# Editing a nanobody against a DUF6985 domain-containing protein

The starting design was a 115-residue nanobody that could not be placed with confidence anywhere on its target, a DUF6985 domain-containing protein from Actinomycetota. All structures and effects on binding described here were computed, not measured in a laboratory.

The target sequence, possibly one domain of the protein: MTEKNDKRELWGRDFELPVSFVCASNEDILDSQRQARDAFLASWNEVEASKDAIARYCLNRDGDLIGDSITNIFKYVIPTDIFVLRNTDVHEVALMCNYRYDPEHGLAAVFENERLKKIIPQDEL

The starting nanobody: QLQLVESGGGLVQAGGSMRLSCAASRNIKTYEMGWHRQAPGKQRELVAKIGSGSPEYADSVKGRFTISRDNTKNTVYLQMNSLKVEDTAVYYCAAENLIRQKTYWGQGTQVTVSS

Predicted complex (target, then binder):
């Protein structure tokens, strides 16, 4: 289930990042997922702060193609949407991004309780 | 890529029982898992599916088949009871990634119900 989201600035550029709630075909959105969405959006400074960790992920993985540093993250990484997972123990929310060197799987910056936990290809969520 | 391997198929007499297993090559927590079947000359049809909530069943198998999943073993099961000749088909395990809705299929396992 996907909902529109208001325009927000991320890393110096405006985005309207839709929010998708992970549900099977016969499942409804959980109250815990609604709470996780609200907390994630209210803690946007943590999403802003993930830029450097995402850049390091790209360099660690594909530094031979990128070089020693990233000046413009948007050359490699474009945020596309926000996914709210079905974890009932913690707020688990992923910032989904296209990634230049992994067009099939992109990357996901995974937040637990509004703190960046890991960065992985999207098929590993 | 997610790989799915079915096992447990074979020959069984009508009225009998059989349990199919589907082993996944990685974590299936974010997948809706299912069983489909294809009888000779027919289209592939949904048999059962299971996400994190209640399973869904085709009308033709309700009360006779039970789908279950064990996320710690990355395995999905189909318990088939009160088997009928009409249940004869190739049974396929399916996994739909709920994140990007890509579907993965197993190679299938033959179930033959003899009278």
């Amino acid at each position: 289930m996907t909902e529109k989201n208001d325009k927000r600035e991320l890393w110096g550029r405006d985005f309207e990042l839709p929010v998708s709630f992970v549900c099977a075909s016969n499942e409804d959105i959980l109250d815990s997922q609604r709470q996780a969405r609200d907390a994630f959006l209210a803690s946007w400074n943590e999403v802003e702060a993930s830029k450097d960790a995402i850049a390091r992920y790209c360099l660690n993985r594909d530094g031979d193609l990128i070089g020693d540093s990233i000046t413009n993250i948007f050359k490699y990484v474009i945020p596309t949407d926000i996914f709210v997972l079905r974890n009932t123990d913690v707020h688990e929310v992923a910032l989904m991004c296209n990634y230049r060197y992994d067009p099939e799987h992109g990357l996901a910056a995974v937040f637990e309780n509004e703190r960046l936990k890991k960065i992985i290809p999207q098929d590993e969520l | 890529q997610l790989q799915l391997v079915e096992s447990g198929g074979g020959l069984v007499q009508a009225g009998g029982s059989m349990r199919l297993s589907c082993a996944a090559s990685r974590n299936i927590k974010t997948y809706e898992m299912g069983w489909h079947r294809q009888a000779p000359g027919k289209q592939r049809e949904l048999v059962a599916k299971i996400g994190s909530g209640s399973p869904e069943y085709a009308d033709s198998v309700k009360g006779r088949f039970t789908i279950s999943r064990d996320n710690t073993k990355n395995t999905v099961y189909l318990q088939m009871n009160s088997l009928k000749v009409e249940d004869t088909a190739v049974y396929y395990c399916a996994a739909e990634n709920l994140i990007r809705q890509k579907t993965y299929w197993g190679q299938g396992t033959q179930v033959t119900v003899s009278s």

Residues are numbered sequentially along each chain, not by an antibody convention. CDR1, CDR2 and CDR3 are the binder's three variable loops. Each mutant was made from, and compared with, the best design so far, called the parent sequence.

## K29R+G53K

Within the binder, K29R+G53K greatly increased predicted affinity for the target. The nanobody now had a defined pose, in which Arg29 in CDR1 formed a salt bridge with target Glu92, and Lys53 in CDR2 made a backbone hydrogen bond to target Glu27.

Arginine's flat guanidinium group can meet both oxygens of a carboxylate, while replacing glycine restricts a loop's flexibility. Either effect may have helped. This mutant became the parent sequence.

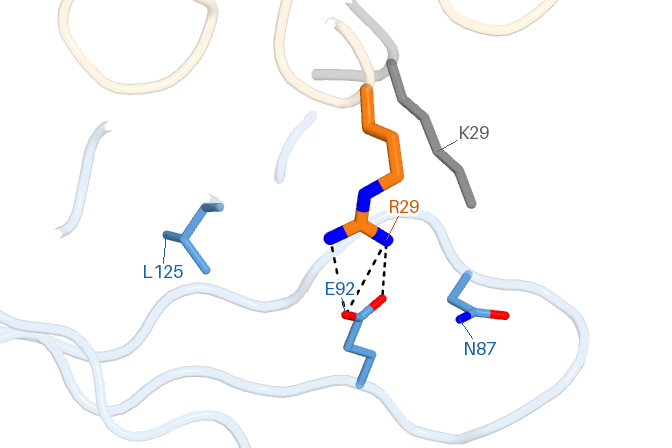
K29R near target Asn87, Glu92 and Leu125, with the old side chain in gray, the new one in orange and target residues in blue. These views use one predicted model apiece and draw its polar contacts as dashes; the text goes by what most predictions agree on, which may be fewer bonds.

## T30I+K53G

In the predictions, T30I+K53G appeared to compromise binding severely. Binder Thr30 in CDR1 had rested against target Leu125, and binder Lys53 had bonded to target Glu27, but the mutant had no reliable pose.

Isoleucine may have been too bulky, or the return to glycine may have loosened CDR2. The binder's Arg29 was still present, so it was not enough to hold this mutant in place.

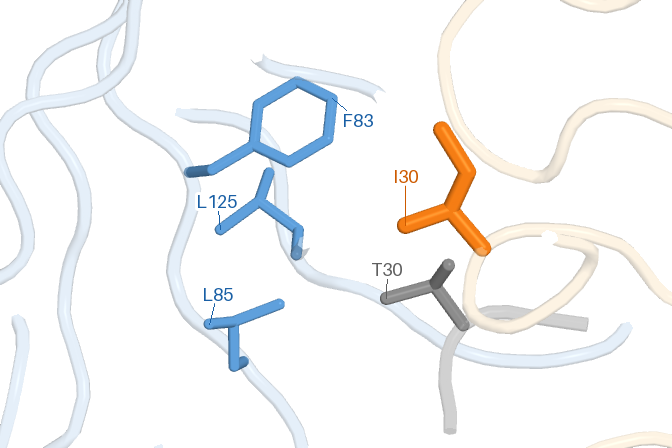
T30I beside target Phe83, Leu85 and Leu125.

## I99L+R100Y

When introduced into CDR3, I99L+R100Y greatly impaired modelled binding. Binder Ile99 had nestled against target Val22, Phe83 and Leu125, whereas binder Arg100 had no consistent partner at this stage. The mutant could not be placed with confidence.

Leucine is about as hydrophobic as isoleucine but branches farther from the backbone, so shape may matter on this patch. The loss of the neighbouring positive charge could also have been responsible.

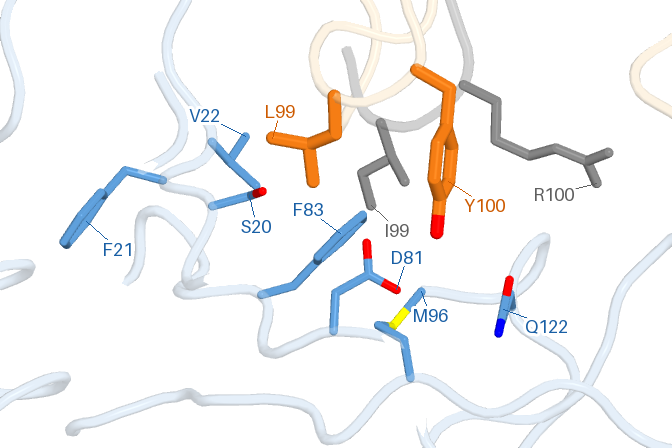
I99L+R100Y with target residues including Val22, Asp81, Phe83 and Gln122.

## R26K+P55I

With R26K+P55I, the binder was predicted to hold the target about as tightly as the parent sequence. In CDR1, Lys26 preserved the salt bridge that arginine had made with target Asp123. In CDR2, Pro55 had only grazed target Asn26, and isoleucine found no lasting contact.

Elsewhere, binder Glu32 gained packing against target Ala24, and binder Lys49 a hydrogen bond to target Ser25. Binder Ser54 traded a backbone hydrogen bond to target Asn26 for a hydrogen bond to target Glu27. This reshuffling brought no clear benefit, and neither edit was kept.

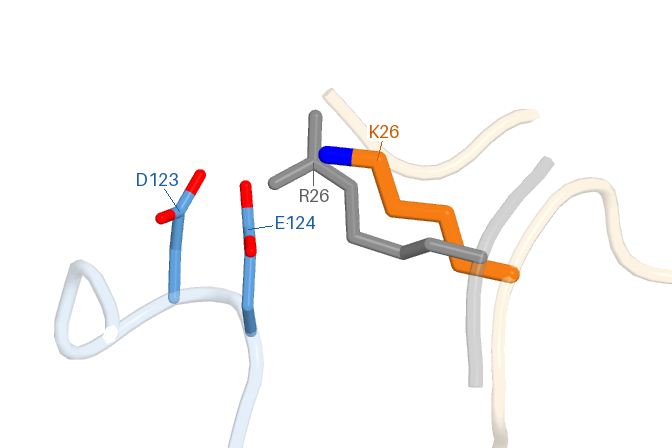
R26K beside target Asp123 and Glu124.

## N27V+S52R

The N27V+S52R edits sharply decreased computed affinity, leaving no dependable pose. Binder Asn27 in CDR1 had hydrogen-bonded to the backbone of target Glu124 and Leu125, and binder Ser52 in CDR2 to target Glu27 and Arg86.

Valine's side chain cannot form hydrogen bonds, and arginine would bring bulk and positive charge close to target Arg86. Either could account for the loss.

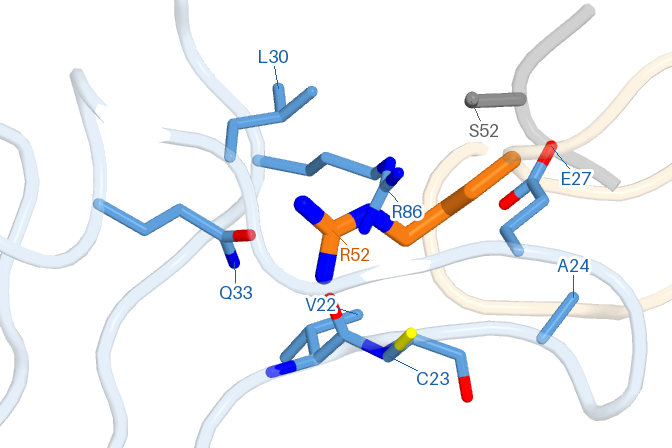
S52R laid onto the earlier design's pose, near target Ala24, Glu27, Leu30 and Arg86.

## P55Y+I99Y

As modelled, P55Y+I99Y appeared to weaken binding greatly. Binder Pro55 had lightly brushed target Asn26 and binder Ile99 had covered the hydrophobic patch around target Phe83, but the mutant had no settled position.

Because binder position 55 had already accepted isoleucine, suspicion fell more on Tyr99, whose large ring and polar tip may not fit the patch. The pairing left that unproven.

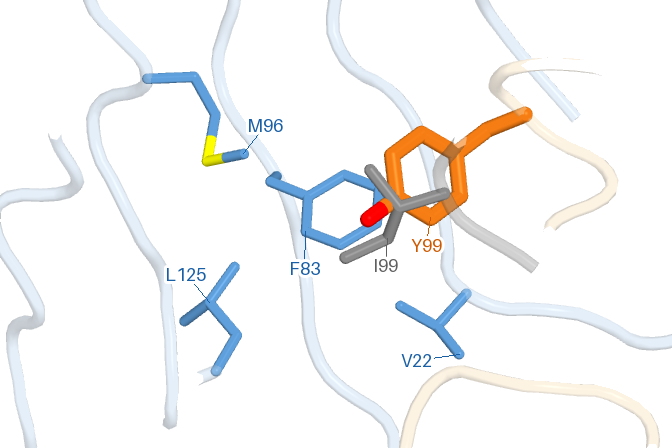
I99Y among target Val22, Phe83, Met96 and Leu125.

## N27L+L98Y

Introducing N27L+L98Y badly impaired predicted binding. Binder Leu98 in CDR3 had lain along target Val22, Cys23 and Ala24, while binder Asn27 had bonded to the backbone at the end of the target chain. No trustworthy pose remained.

Like valine before it, leucine removed the hydrogen-bonding amide at binder position 27. Tyrosine may also have been too large to lie against the target loop.

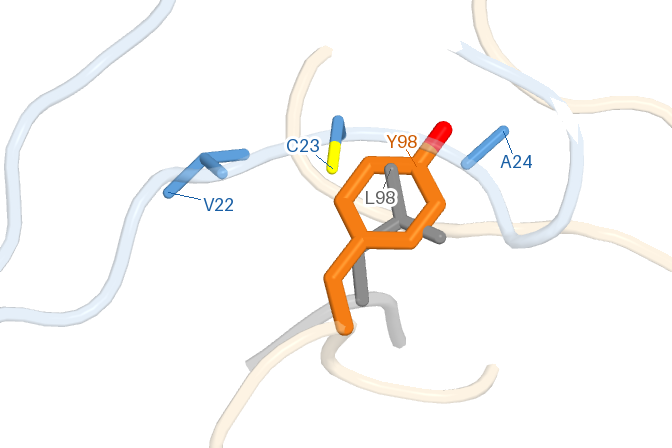
L98Y alongside target Val22, Cys23 and Ala24.

## R29Y+I99P

Carrying R29Y+I99P, the binder was expected to bind more loosely, and it adopted a different pose. The salt bridge from binder Arg29 to target Glu92 was gone, and binder Pro99 made no persistent contact.

Instead, binder Tyr29 settled against target Val22, Phe83, Leu85 and Leu125, largely the surface that binder Ile99 had covered. This suggested that the patch attracts nonpolar groups from more than one loop, although the new arrangement did not make up for the old.

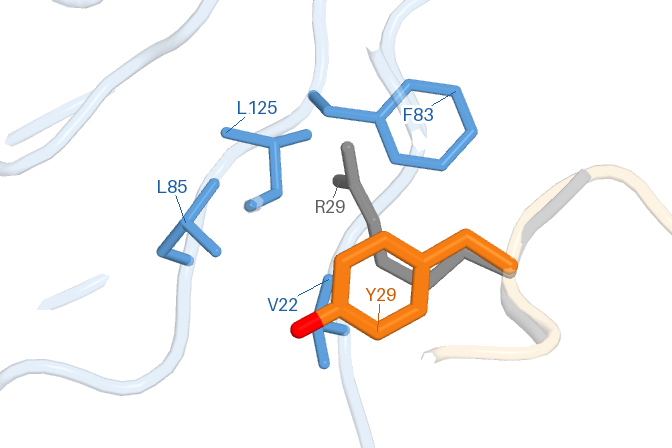
R29Y with the old binder laid onto the new pose, beside target Val22, Phe83, Leu85 and Leu125.

## R26Y+K53Y

Within the binder, R26Y+K53Y decreased predicted affinity. Binder Arg26 had paired with target Asp123, whereas tyrosine there had no regular partner. Binder Tyr53 retained the backbone hydrogen bond to target Glu27, a bond that requires no particular side chain.

The lost salt bridge was the most visible explanation, though both edits removed positive charge near acidic target residues.

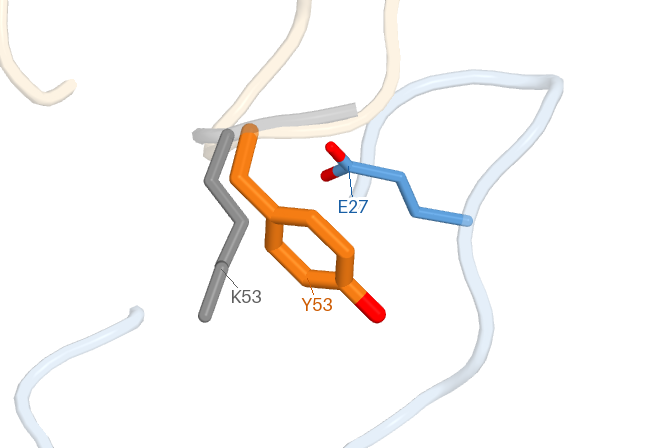
K53Y next to target Glu27.

## K53N+L98I

By computation, K53N+L98I appeared to compromise binding heavily. With no reliable pose, neither binder Lys53's bond to target Glu27 nor binder Leu98's packing along target Val22 to Ala24 had an identifiable replacement.

Asparagine is shorter than lysine and uncharged, and isoleucine moves a branch next to the backbone. Both are modest chemical changes, and their shares of the loss could not be separated.

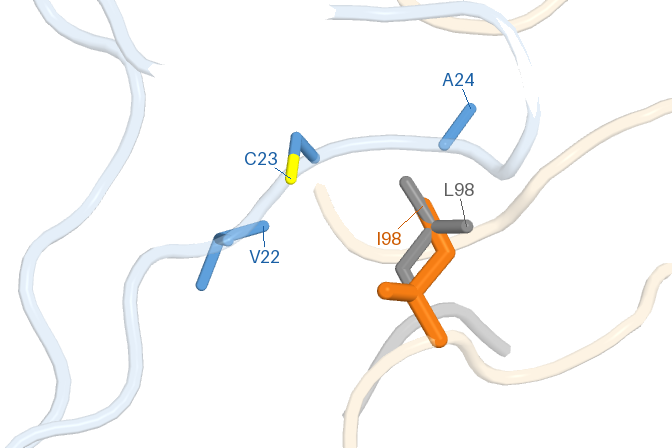
L98I beside target Val22, Cys23 and Ala24.

## S52D+E56D

When introduced into CDR2, S52D+E56D improved modelled binding. Binder Asp52 kept the backbone hydrogen bond to target Glu27. Where serine had also made side-chain hydrogen bonds to target Glu27 and Arg86, aspartate packed against that arginine and formed a salt bridge with it. Binder Ser54 gained a hydrogen bond to target Glu27.

Binder Glu56 had leaned on target Asn26, which the shorter aspartate hardly reached. The new charge pair was therefore the likelier source of the gain, although it was not tested alone. Both edits entered the parent sequence.

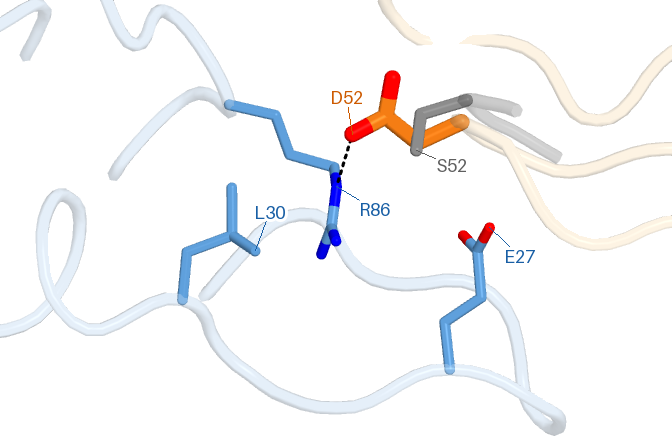
S52D with target Glu27, Leu30 and Arg86.

## E32I+I99Q

The E32I+I99Q edits greatly lowered the binder's expected affinity, and its placement became uncertain. Binder Glu32 in CDR1 had only skimmed target Ala24 and Asn26, while binder Ile99 had sat on target Val22, Phe83 and Leu125.

Burying glutamine's amide among nonpolar side chains would sacrifice hydrogen bonds to water. That was a plausible cause, though the CDR1 edit may have contributed.

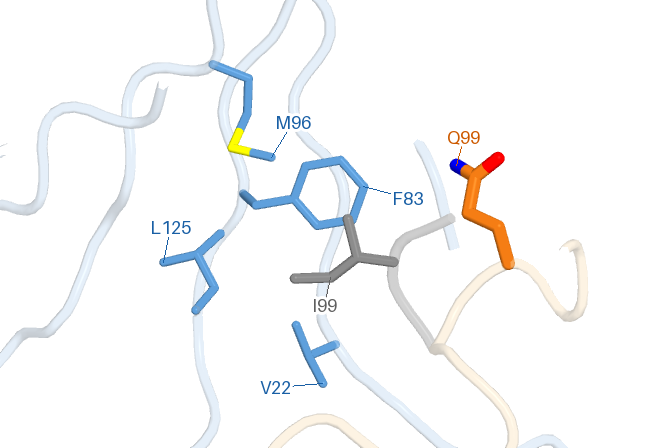
I99Q laid onto the earlier design's pose, among target Val22, Phe83, Met96 and Leu125.

## R29Y+I99E

In the predictions, R29Y+I99E appeared to damage binding severely. The edits removed both the arginine that paired with target Glu92 and the isoleucine that covered the hydrophobic patch.

Binder Tyr29 had found another pose when accompanied by Pro99, but no convincing one emerged with Glu99. A charged carboxylate is costly to bury, and it may also have been repelled by this acidic target.

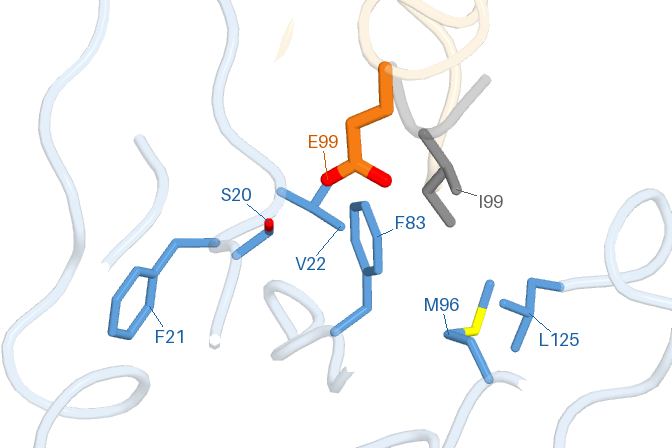
I99E laid onto the earlier design's pose, near target Val22, Phe83, Met96 and Leu125.

## D52S+K53G

With D52S+K53G, the binder was predicted to bind far more loosely. Binder Ser52 hydrogen-bonded to target Glu27 and Arg86 and still packed against the latter, but the salt bridge was lost. Binder Gly53 scarcely met target Glu27, and binder Ser54 lost its hydrogen bonds and packing there.

New contacts from binder Glu32 to target Ala24 and Ser25, and from binder Lys49 to that serine, did not compensate. Serine at binder position 52 had served in an earlier parent sequence, so glycine probably added to the damage by loosening CDR2.

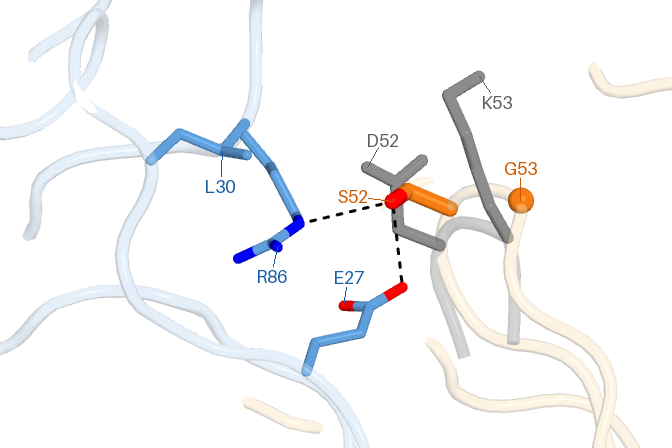
D52S+K53G with target Glu27, Leu30 and Arg86.

## T30V+Q101G

Introducing T30V+Q101G improved computed binding. Binder Val30 rested against target Leu125 as threonine had, and neither glutamine nor glycine at position 101 in CDR3 engaged the target consistently. These contacts did not explain the gain.

Valine has nearly threonine's shape, with a methyl replacing the hydroxyl, so it may suit a leucine neighbour without the bulk of the isoleucine tried earlier. Glycine may have let CDR3 settle differently. Both edits were carried into the parent sequence.

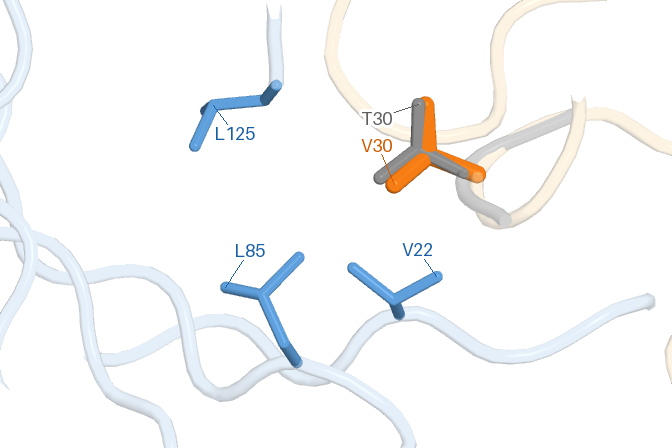
T30V near target Val22, Leu85 and Leu125.

## G51D+R100E

Within the binder, G51D+R100E sharply decreased predicted affinity, and no credible pose remained. In the current parent sequence, binder Arg100 formed a salt bridge with target Asp81 and a hydrogen bond to target Gln122, partners it had lacked earlier. Glutamate would set like charges against each other there.

Binder Gly51 in CDR2 had been in faint contact with target Ala24 and Glu27, where aspartate might add both crowding and repulsion.

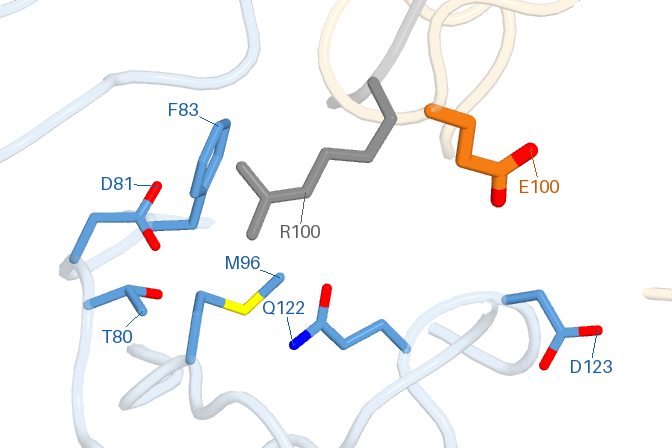
R100E laid onto the earlier design's pose, near target Asp81, Phe83, Gln122 and Asp123.

## R26H+R100E

As modelled, R26H+R100E appeared to compromise binding greatly. Binder Arg26 had by now only brushed target Asp123 and Glu124, and histidine made no stable contact. Binder Glu100 lost arginine's links to target Asp81 and Gln122.

Nearby packing suffered too, as binder Leu98 left target Cys23 and binder Ile99 left target Val22. Both mutants containing R100E fared far worse, which implicated the charge reversal without isolating it.

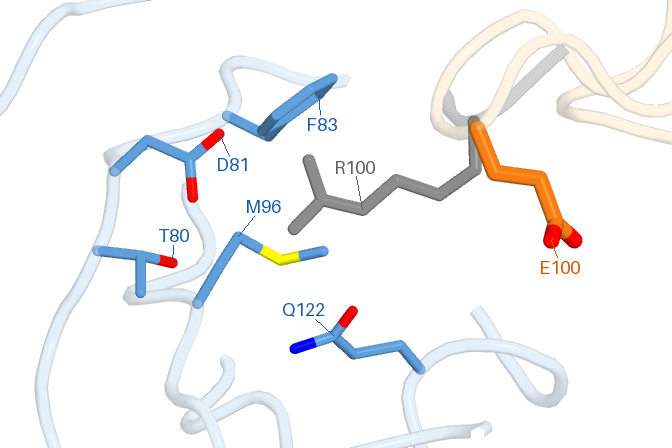
R100E with target Thr80, Asp81, Phe83, Met96 and Gln122.

## K29R+T30V+S52D+G53K+E56D+Q101G

The best design overall was the T30V+Q101G mutant, which also carried K29R+G53K and S52D+E56D. It had a confidently modelled interface and was predicted to bind far better than the starting design.

Its sequence: QLQLVESGGGLVQAGGSMRLSCAASRNIRVYEMGWHRQAPGKQRELVAKIGDKSPDYADSVKGRFTISRDNTKNTVYLQMNSLKVEDTAVYYCAAENLIRGKTYWGQGTQVTVSS

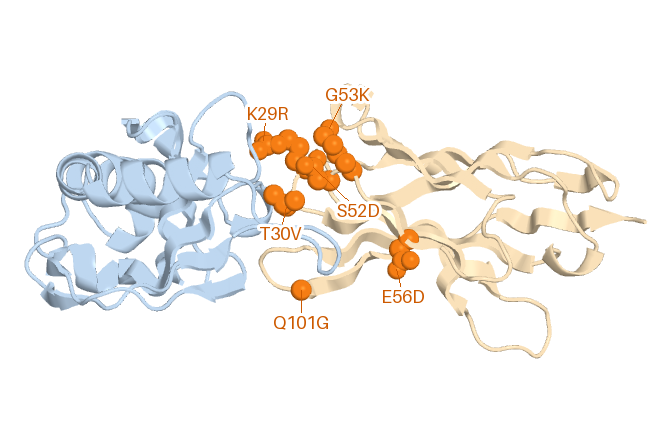
The whole final complex, with the target in pale blue, the binder in pale orange and side chains that differ from the start as orange spheres.

## What this target wants from a binder

The predictions favored aliphatic side chains on the target's hydrophobic surface: binder Ile99 on target Val22, Phe83 and Leu125, binder Leu98 along target Val22 to Ala24, and binder Val30 against target Leu125.

Around that surface they favored complementary charges, with binder Arg29, Asp52 and Arg100 meeting target Glu92, Arg86 and Asp81, respectively. They also favored a CDR2 whose backbone at positions 52 to 54 hydrogen-bonded to target Glu27, with lysine at 53. Binder positions 26 and 55 were more forgiving, together accepting lysine and isoleucine.

Because edits came in pairs, warnings about single binder positions remain inferences. With that limit, the predictions argued against glycine at 53, arginine at 52, negative charge at 100, nonpolar replacements for Asn27 and tyrosine in place of Arg29. They also favored leaving the binder's Leu98 and Ile99 alone, since every mutant that altered either lost predicted affinity, even when leucine and isoleucine were merely exchanged.